# Editing a nanobody against RaiA

The nanobody covers a highly charged patch of the ribosome-associated translation inhibitor RaiA from Spirochaetota, where acidic strands and their adjoining loops lie beside a lysine-bearing helix. All structures and binding effects described here are computed, not measured.

Target sequence: MTLTMKGVHYDISDRTKEFLDDKMSHLDPFKDLIVNADIVITKDKNEYRVESNIHFRWGTMVHLHEVDLELYPAIEKLVDKLDAKISKEKEKVKDHHHQSHHDVKEE

Starting nanobody: QVQLVETGGGLVQPGGSLRLSCTASGFTISGYSMTWYRQAPGKQRELVAVISGYDGTTNYTDSVRGRFTISRDNTKNMVYLQMNSLKPEDTAVYYCNVSDLDSWGQGTQVTVSS

Predicted starting complex, target first:
């Protein structure tokens, strides 16, 4: 898994990079399923927006974001939501492959 | 179809209170962060309050902290904004919004005037 971090109108500090890396490590059980995880942090006035694009090995992309008046809470919420969403996408792919093996007829 | 409908706005005197409601349809708000924004005439829409879809934690912009309370009722699929000690600068159209969905309602007008 390749993790990238980008700031838009925001310089991501080393402390913030460490915090984000620590929180993203909660996704390590899924790391073999993910090609890349792209994180973008945007600050606009009093609003922090943290966005993620997760590219799975089977080609699906998941895009999620969170907003908050504070950056670290926005990151925490995003990672929690990612964990739940990735688990659902994994189960969806597993069910699709199961159906393809058993029920698909060539004609 | 995702829809958000705001209600509860109106005309109120300074120091008064209003409770805004946001009714969601087409999705279940459980698991989604919900937000209130406001837009005064000629100004950009601004974030007012947020409530997490994960653990229910809340946050507020500084100008409303201590006066406004965001809450949610997942069983009714509704989000609320309790607005106390209202000031003329709170006059705006208020919108609720949901993270990850690109959907906005019509909003509800709040006017704080003598």
């Amino acid at each position: 898994m390749t993790l990238t971090m980008k700031g838009v109108h925001y310089d991501i500090s080393d402390r913030t990079k460490e915090f984000l890396d620590d929180k993203m490590s909660h996704l390590d059980p899924f790391k073999d399923l993910i090609v890349n995880a792209d994180i973008v942090i945007t600050k606009d006035k009093n609003e922090y927006r943290v966005e993620s694009n997760i590219h799975f090995r089977w080609g699906t992309m998941v895009h999620l974001h969170e907003v908050d008046l504070e950056l670290y809470p926005a990151i925490e919420k995003l990672v929690d939501k990612l964990d739940a969403k990735i688990s659902k996408e994994k189960e969806k792919v597993k069910d699709h492959h199961h159906q393809s093996h058993h029920d698909v007829k060539e004609e | 179809q995702v829809q958000l409908v705001e209600t509860g706005g109106g005309l109120v005197q300074p120091g008064g209170s209003l409770r805004l409601s946001c009714t969601a349809s087409g999705f279940t708000i459980s698991g989604y962060s919900m937000t209130w924004y406001r837009q005064a005439p000629g100004k950009q829409r601004e974030l007012v309050a947020v409530i997490s879809g994960y653990d229910g934690t809340t946050n507020y912009t500084d100008s409303v902290r201590g006066r406004f309370t965001i809450s949610r009722d997942n069983t009714k699929n509704m989000v609320y904004l309790q607005m106390n000690s209202l000031k003329p600068e709170d006059t705006a159209v208020y919108y609720c919004n949901v993270s990850d969905l690109d959907s906005w309602g019509q909003g509800t007008q709040v006017t704080v005037s003598s």

Residues are numbered sequentially along each chain, without an antibody numbering scheme. Each trial edits the incumbent, the best binder so far.

## Trial 1: S33→N/N59→W

Binder S33, in CDR1, hydrogen-bonds to target E66, while N59, in CDR2, hydrogen-bonds to target D68 and rests against L69. The S33→N/N59→W variant is predicted to be a far weaker binder than the incumbent. No reliable bound arrangement emerges. Either larger side chain could disrupt a closely fitted hydrogen bond.

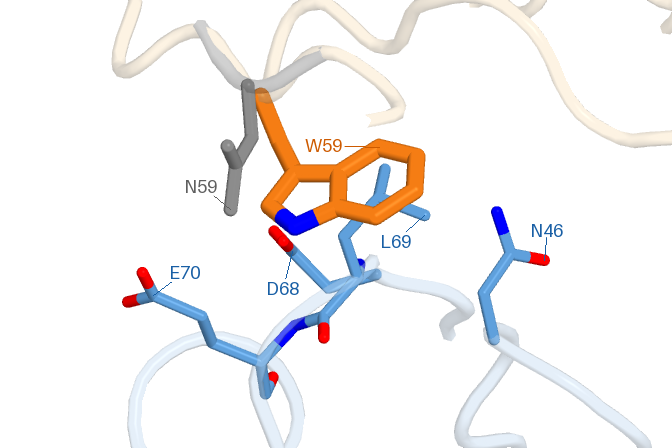
N59→W overlaid on the earlier pose, with the old side chain gray, the new one orange, and target N46, D68, L69 and E70 blue. Throughout, dashed lines are the polar contacts of just the one model drawn; a bond that most other predictions lack is treated as absent in the text.

## Trial 2: S52→M/D100→E

Binder S52, in CDR2, grazes target K77. In CDR3, D100 forms a salt bridge with target K81, hydrogen-bonds to the H65 backbone and touches L64. Compared with the incumbent, S52→M/D100→E produces much looser predicted binding. The binder's placement is uncertain, and the effect of methionine's bulk cannot be separated from that of the longer acid.

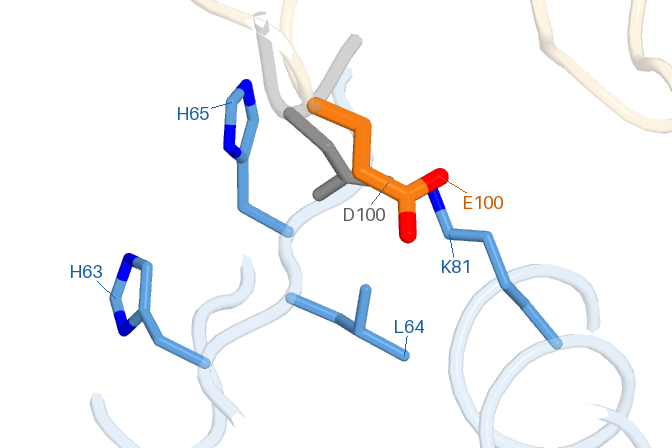
D100→E overlaid on the earlier pose, with target H63, L64, H65 and K81.

## Trial 3: Y54→F/D100→A

Binder Y54, in CDR2, lies against target D80, and binder D100 links target H65 and K81. The Y54→F/D100→A variant shows far poorer computed binding. It has no dependable docking position. Alanine can make neither of aspartate's polar contacts, a plausible cause, though the missing tyrosine hydroxyl may also matter.

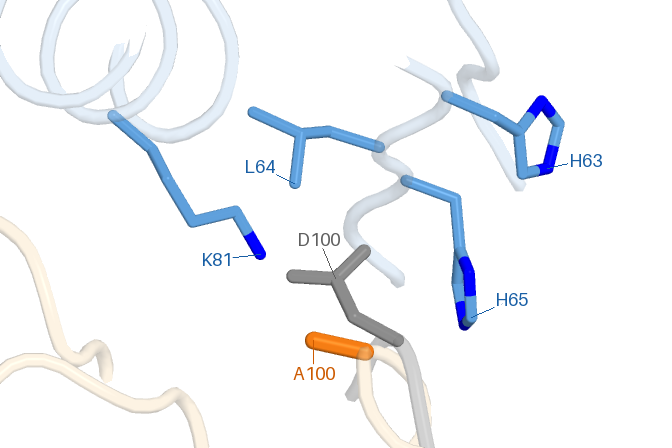
D100→A overlaid on the earlier pose, with target H63, L64, H65 and K81.

## Trial 4: Y54→V/N59→V

Valines replace binder Y54, which touches target D80, and binder N59, which meets target D68 and L69. This variant is predicted to perform far worse than the incumbent. No credible complex results. Valine cannot supply the side-chain hydrogen bond to target D68, which may contribute, but neither edit is tested alone.

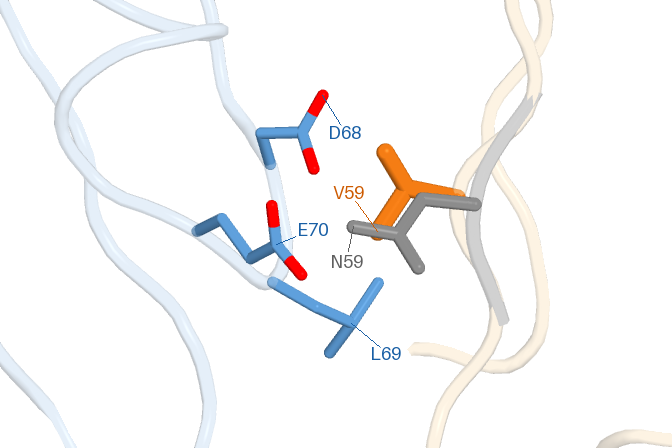
N59→V overlaid on the earlier pose, with target D68, L69 and E70.

## Trial 5: T35→N/D55→G

Binder T35, in CDR1, only brushes target V67, and D55, in CDR2, makes no lasting contact. The T35→N/D55→G change helps predicted binding, and both edits carry forward.

Binder N35 still only brushes target V67, G55 has no steady partner, and Y54 loses its contact with target D80. These contacts do not explain the gain. Removing an acid near an acidic surface, or freeing the loop with glycine, might help.

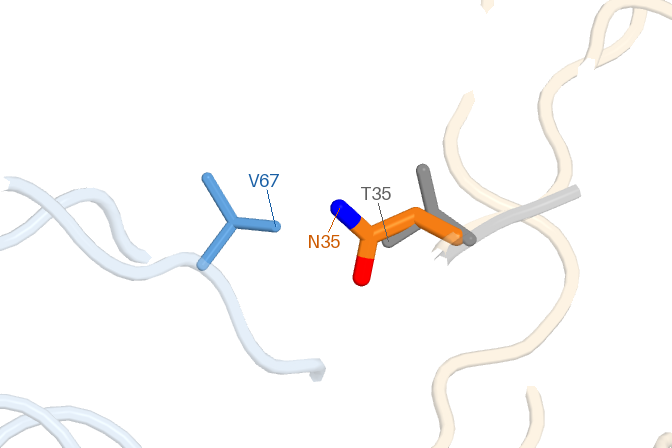
T35→N beside target V67.

## Trial 6: V50→I/D100→H

Binder V50, in CDR2, sits against target D68, while binder D100 holds target K81 and the H65 backbone. The binder bearing V50→I/D100→H is expected to underperform the incumbent by a wide margin. Its position on the target is unresolved. Histidine lacks the negative charge that suits lysine, and isoleucine may crowd target D68.

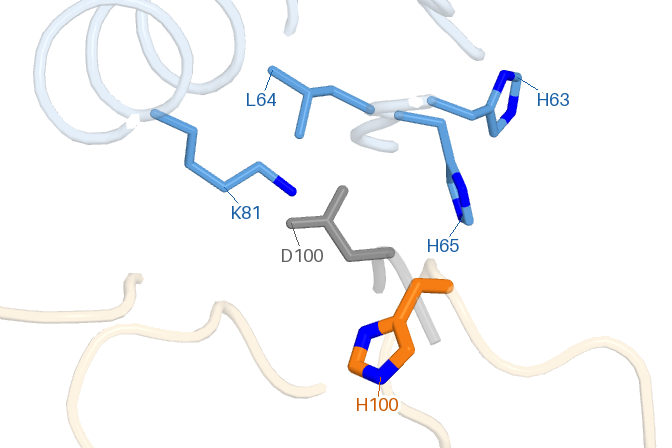
D100→H overlaid on the earlier pose, with target H63, L64, H65 and K81.

## Trial 7: N35→K/S99→M

Binder N35 skims target V67, and S99, in CDR3, lightly touches target H65, E66 and V67. The N35→K/S99→M variant is modelled as a much weaker binder than the incumbent. With no trustworthy complex, the cause is unclear, although two long side chains may not fit together against this strand.

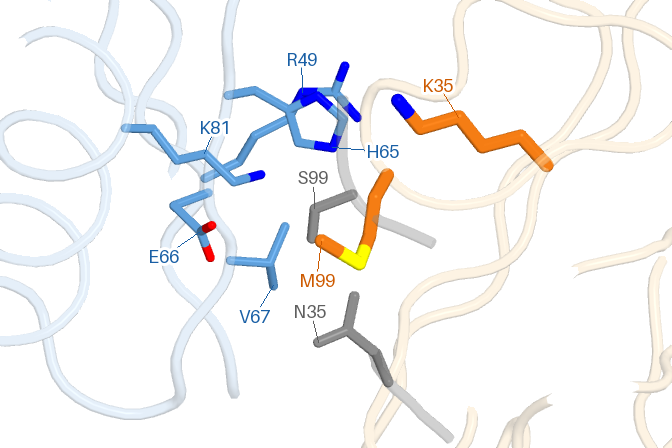
N35→K/S99→M with target R49, H65, E66, V67 and K81.

## Trial 8: N35→S/S99→R

Binder N35 and S99 again start from glancing contacts around target V67. Relative to the incumbent, N35→S/S99→R produces looser computed binding.

Binder S35 still grazes target V67. The new R99 forms a salt bridge with target E47 and leans on H65, but approaches the like charge of target R49. Binder Y54 gains contact with target A84. Either the repulsion or the loss of asparagine could offset these gains.

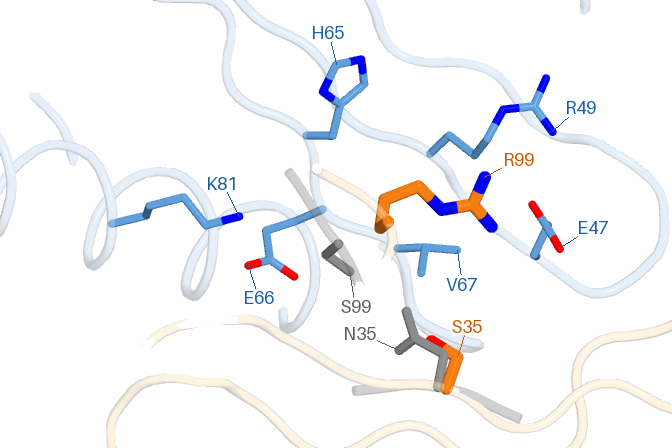
N35→S/S99→R with target E47, R49, H65, E66, V67 and K81.

## Trial 9: S52→Y/D100→S

In the incumbent, S52 rests on target K77, and D100 bonds to target H65 and K81. The S52→Y/D100→S variant shows much poorer predicted binding.

The binder shifts. Its Y52 hydrogen-bonds to target D68 and lies against P73, while its S100 keeps only faint contacts and no salt bridge. Binder N35 gains a hydrogen bond to target K77, as does the binder's L47 backbone to target E47. However, binder S33 and framework Y37 lose their bonds to target E66 and E47. The likely problem is that added bulk and a lost acid together displace the original polar network.

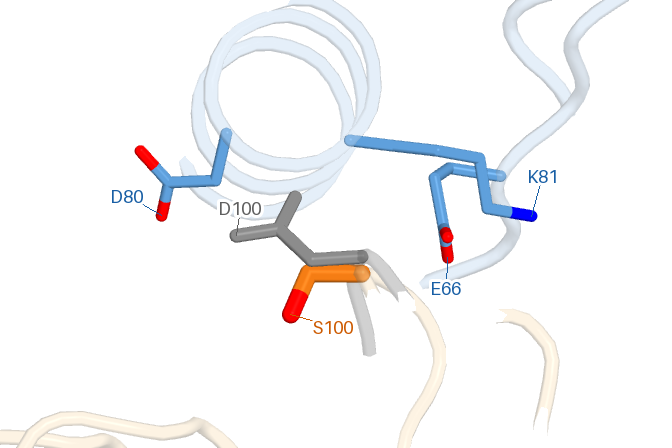
D100→S with target E66, D80 and K81, the old binder overlaid on the new pose.

## Trial 10: N59→D

Binder N59 hydrogen-bonds to target D68 and contacts L69. The N59→D variant is expected to perform far worse than the incumbent. It finds no convincing placement. Aspartate keeps asparagine's size but swaps a hydrogen-bond donor for a negative charge, which target D68 and nearby E70 probably repel.

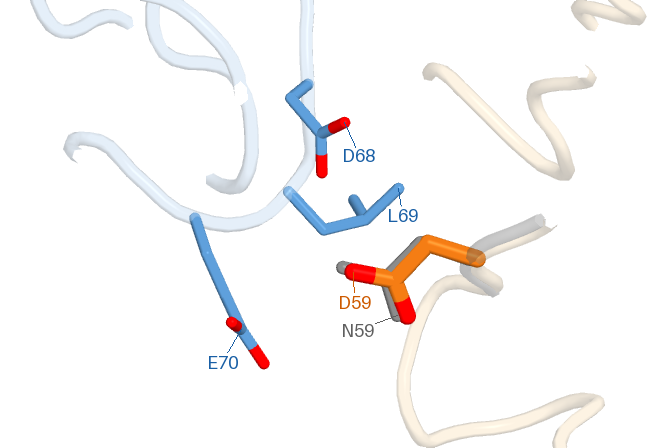
N59→D overlaid on the earlier pose, with target D68, L69 and E70.

## Trial 11: N59→K/S99→H

Binder N59 engages target D68 and L69, while binder S99 skims target H65 through V67. The N59→K/S99→H change severely hurts predicted binding. The bound geometry is uncertain. Lysine complements the local charge but may be too long to replace the amide, and histidine could also be responsible.

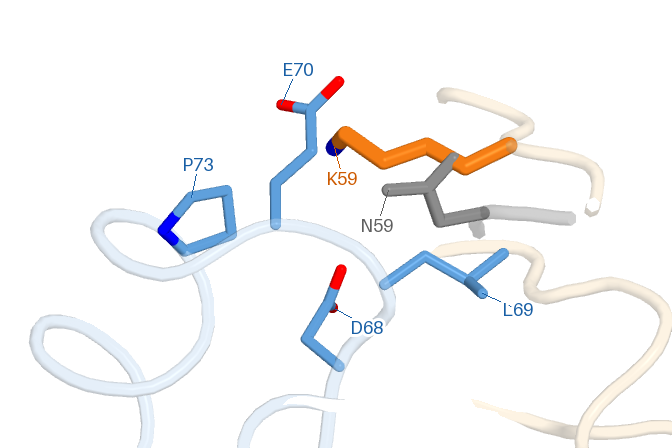
N59→K with target D68, L69, E70 and P73.

## Trial 12: S99→R

Binder S99, in light contact with target H65, E66 and V67, becomes arginine while N35 stays. The binder bearing S99→R is predicted to outperform the incumbent, and the edit carries forward.

R99 forms a salt bridge with target E47 and lies along V67, though close to target R49. Binder Y54 gains contact with target A84, and binder N59 adds a hydrogen bond to target E70. These gains apparently outweigh the repulsion. The trial 8 variant differs only by serine at binder position 35, so asparagine is favored there alongside R99, for reasons its slight contact does not reveal.

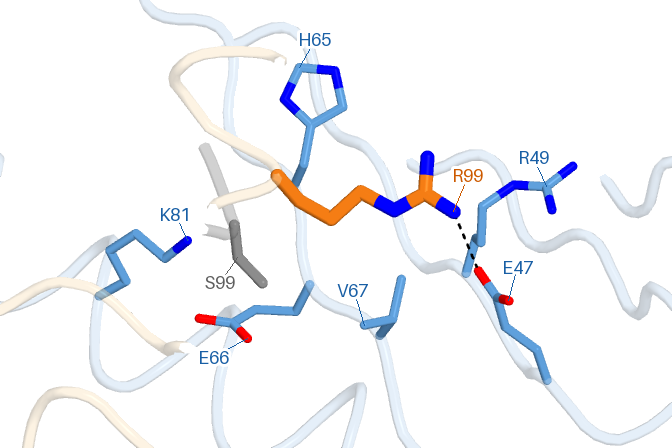
S99→R with target E47, R49, H65, E66, V67 and K81.

## Trial 13: S33→G/Y54→H

Binder S33 hydrogen-bonds to target E66, and binder Y54 now lies against target K81 and A84. The S33→G/Y54→H variant is computed to be a weaker binder than the incumbent. Neither new residue keeps a steady contact, and binder S52 comes away from target K77. Losses on both strand and helix probably contribute.

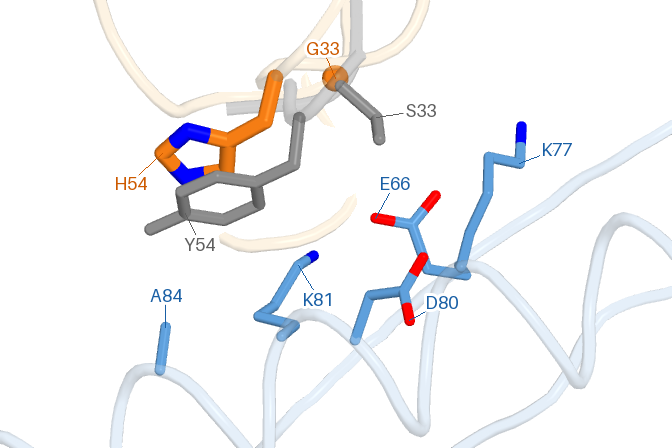
S33→G/Y54→H with target E66, K77, D80, K81 and A84.

## Trial 14: S33→A

This edit removes the hydroxyl through which binder S33 bonds to target E66. Compared with the incumbent, S33→A produces far looser modelled binding.

Alanine merely grazes target E66. Binder Y54, N59 and framework T61 also lose their respective contacts with target A84, E70 and L69, suggesting that the hydroxyl helps seat the whole interface. Why the glycine-containing pair in trial 13 costs less is unclear.

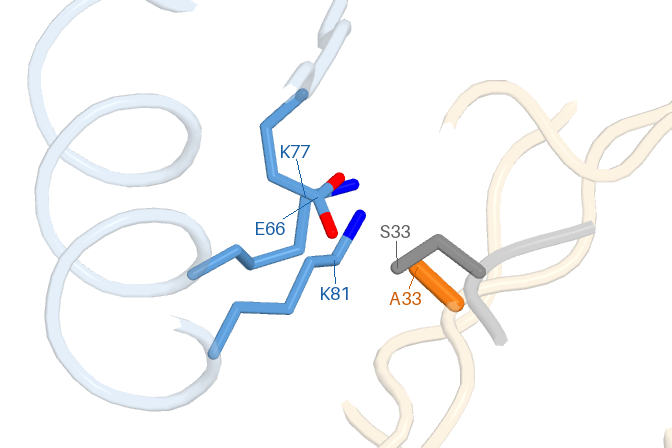
S33→A with target E66, K77 and K81.

## Trial 15: R99→K

Binder R99 pairs with target E47 and touches V67, close to target R49. The R99→K variant shows far poorer predicted binding. Lysine keeps both favorable contacts and avoids the like charge, so the contacts do not explain the drop. Arginine's broad, flat guanidinium group may offer better bonding geometry.

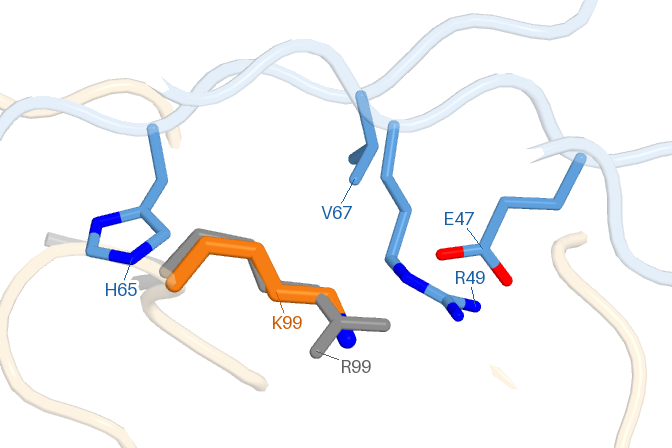
R99→K with target E47, R49, H65 and V67.

## Trial 16: Y54→I/D100→E

Binder Y54 rests on target K81 and A84, while binder D100 bonds to target K81 and the H65 backbone. The binder bearing Y54→I/D100→E is predicted to outperform the incumbent, and both edits are kept.

I54 fits against target D80 and K81. E100 gives up the backbone bond and nears the like charge of target E66, but forms salt bridges with target K81 and K85. The binder's G31 backbone gains a hydrogen bond to target K81, and its R99 now touches target H65. Glutamate's reach plausibly suits the two lysines. Yet D100→E also appears in the much weaker trial 2 variant, so context matters and neither edit earns sole credit.

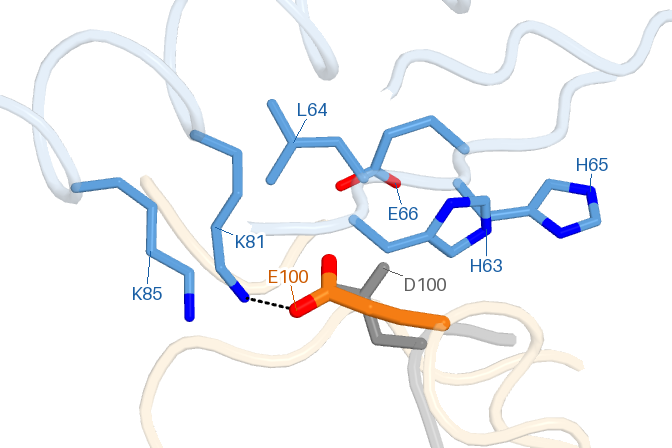
D100→E with target H63, L64, H65, E66, K81 and K85.

## T35→N/Y54→I/D55→G/S99→R/D100→E

The best design overall carries these five edits. It is predicted to bind far better than the starting nanobody, and its interface is modelled with confidence.

Final sequence: QVQLVETGGGLVQPGGSLRLSCTASGFTISGYSMNWYRQAPGKQRELVAVISGIGGTTNYTDSVRGRFTISRDNTKNMVYLQMNSLKPEDTAVYYCNVRELDSWGQGTQVTVSS

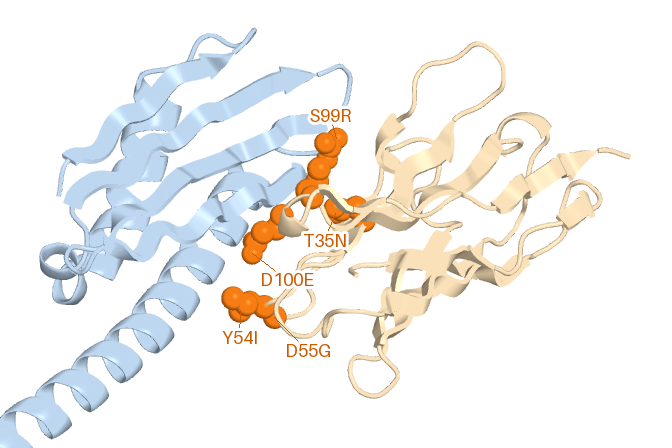
The whole final complex, with the target pale blue, the binder pale orange, and side chains that differ from the start as orange spheres.

The predictions favor a binder that meets the target's acids with well-fitted hydrogen-bond donors: serine at binder position 33 for target E66, asparagine at 59 for target D68 and E70, and arginine at 99 for target E47. Toward the helix lysines, they favor an acid at binder position 100, best as glutamate together with isoleucine at 54. Binder N35 and G55 are worth keeping despite little direct contact. Framework Y37, L47 and T61 also carry the interface, around target N46, E47 and L69, but are untested.

The single edits to avoid, on these predictions, are S33→A, N59→D and R99→K, however conservative they look. Larger side chains at binder V50 and S52, and loss of the acid at 100, also appear unfavorable, although that evidence comes only from paired edits.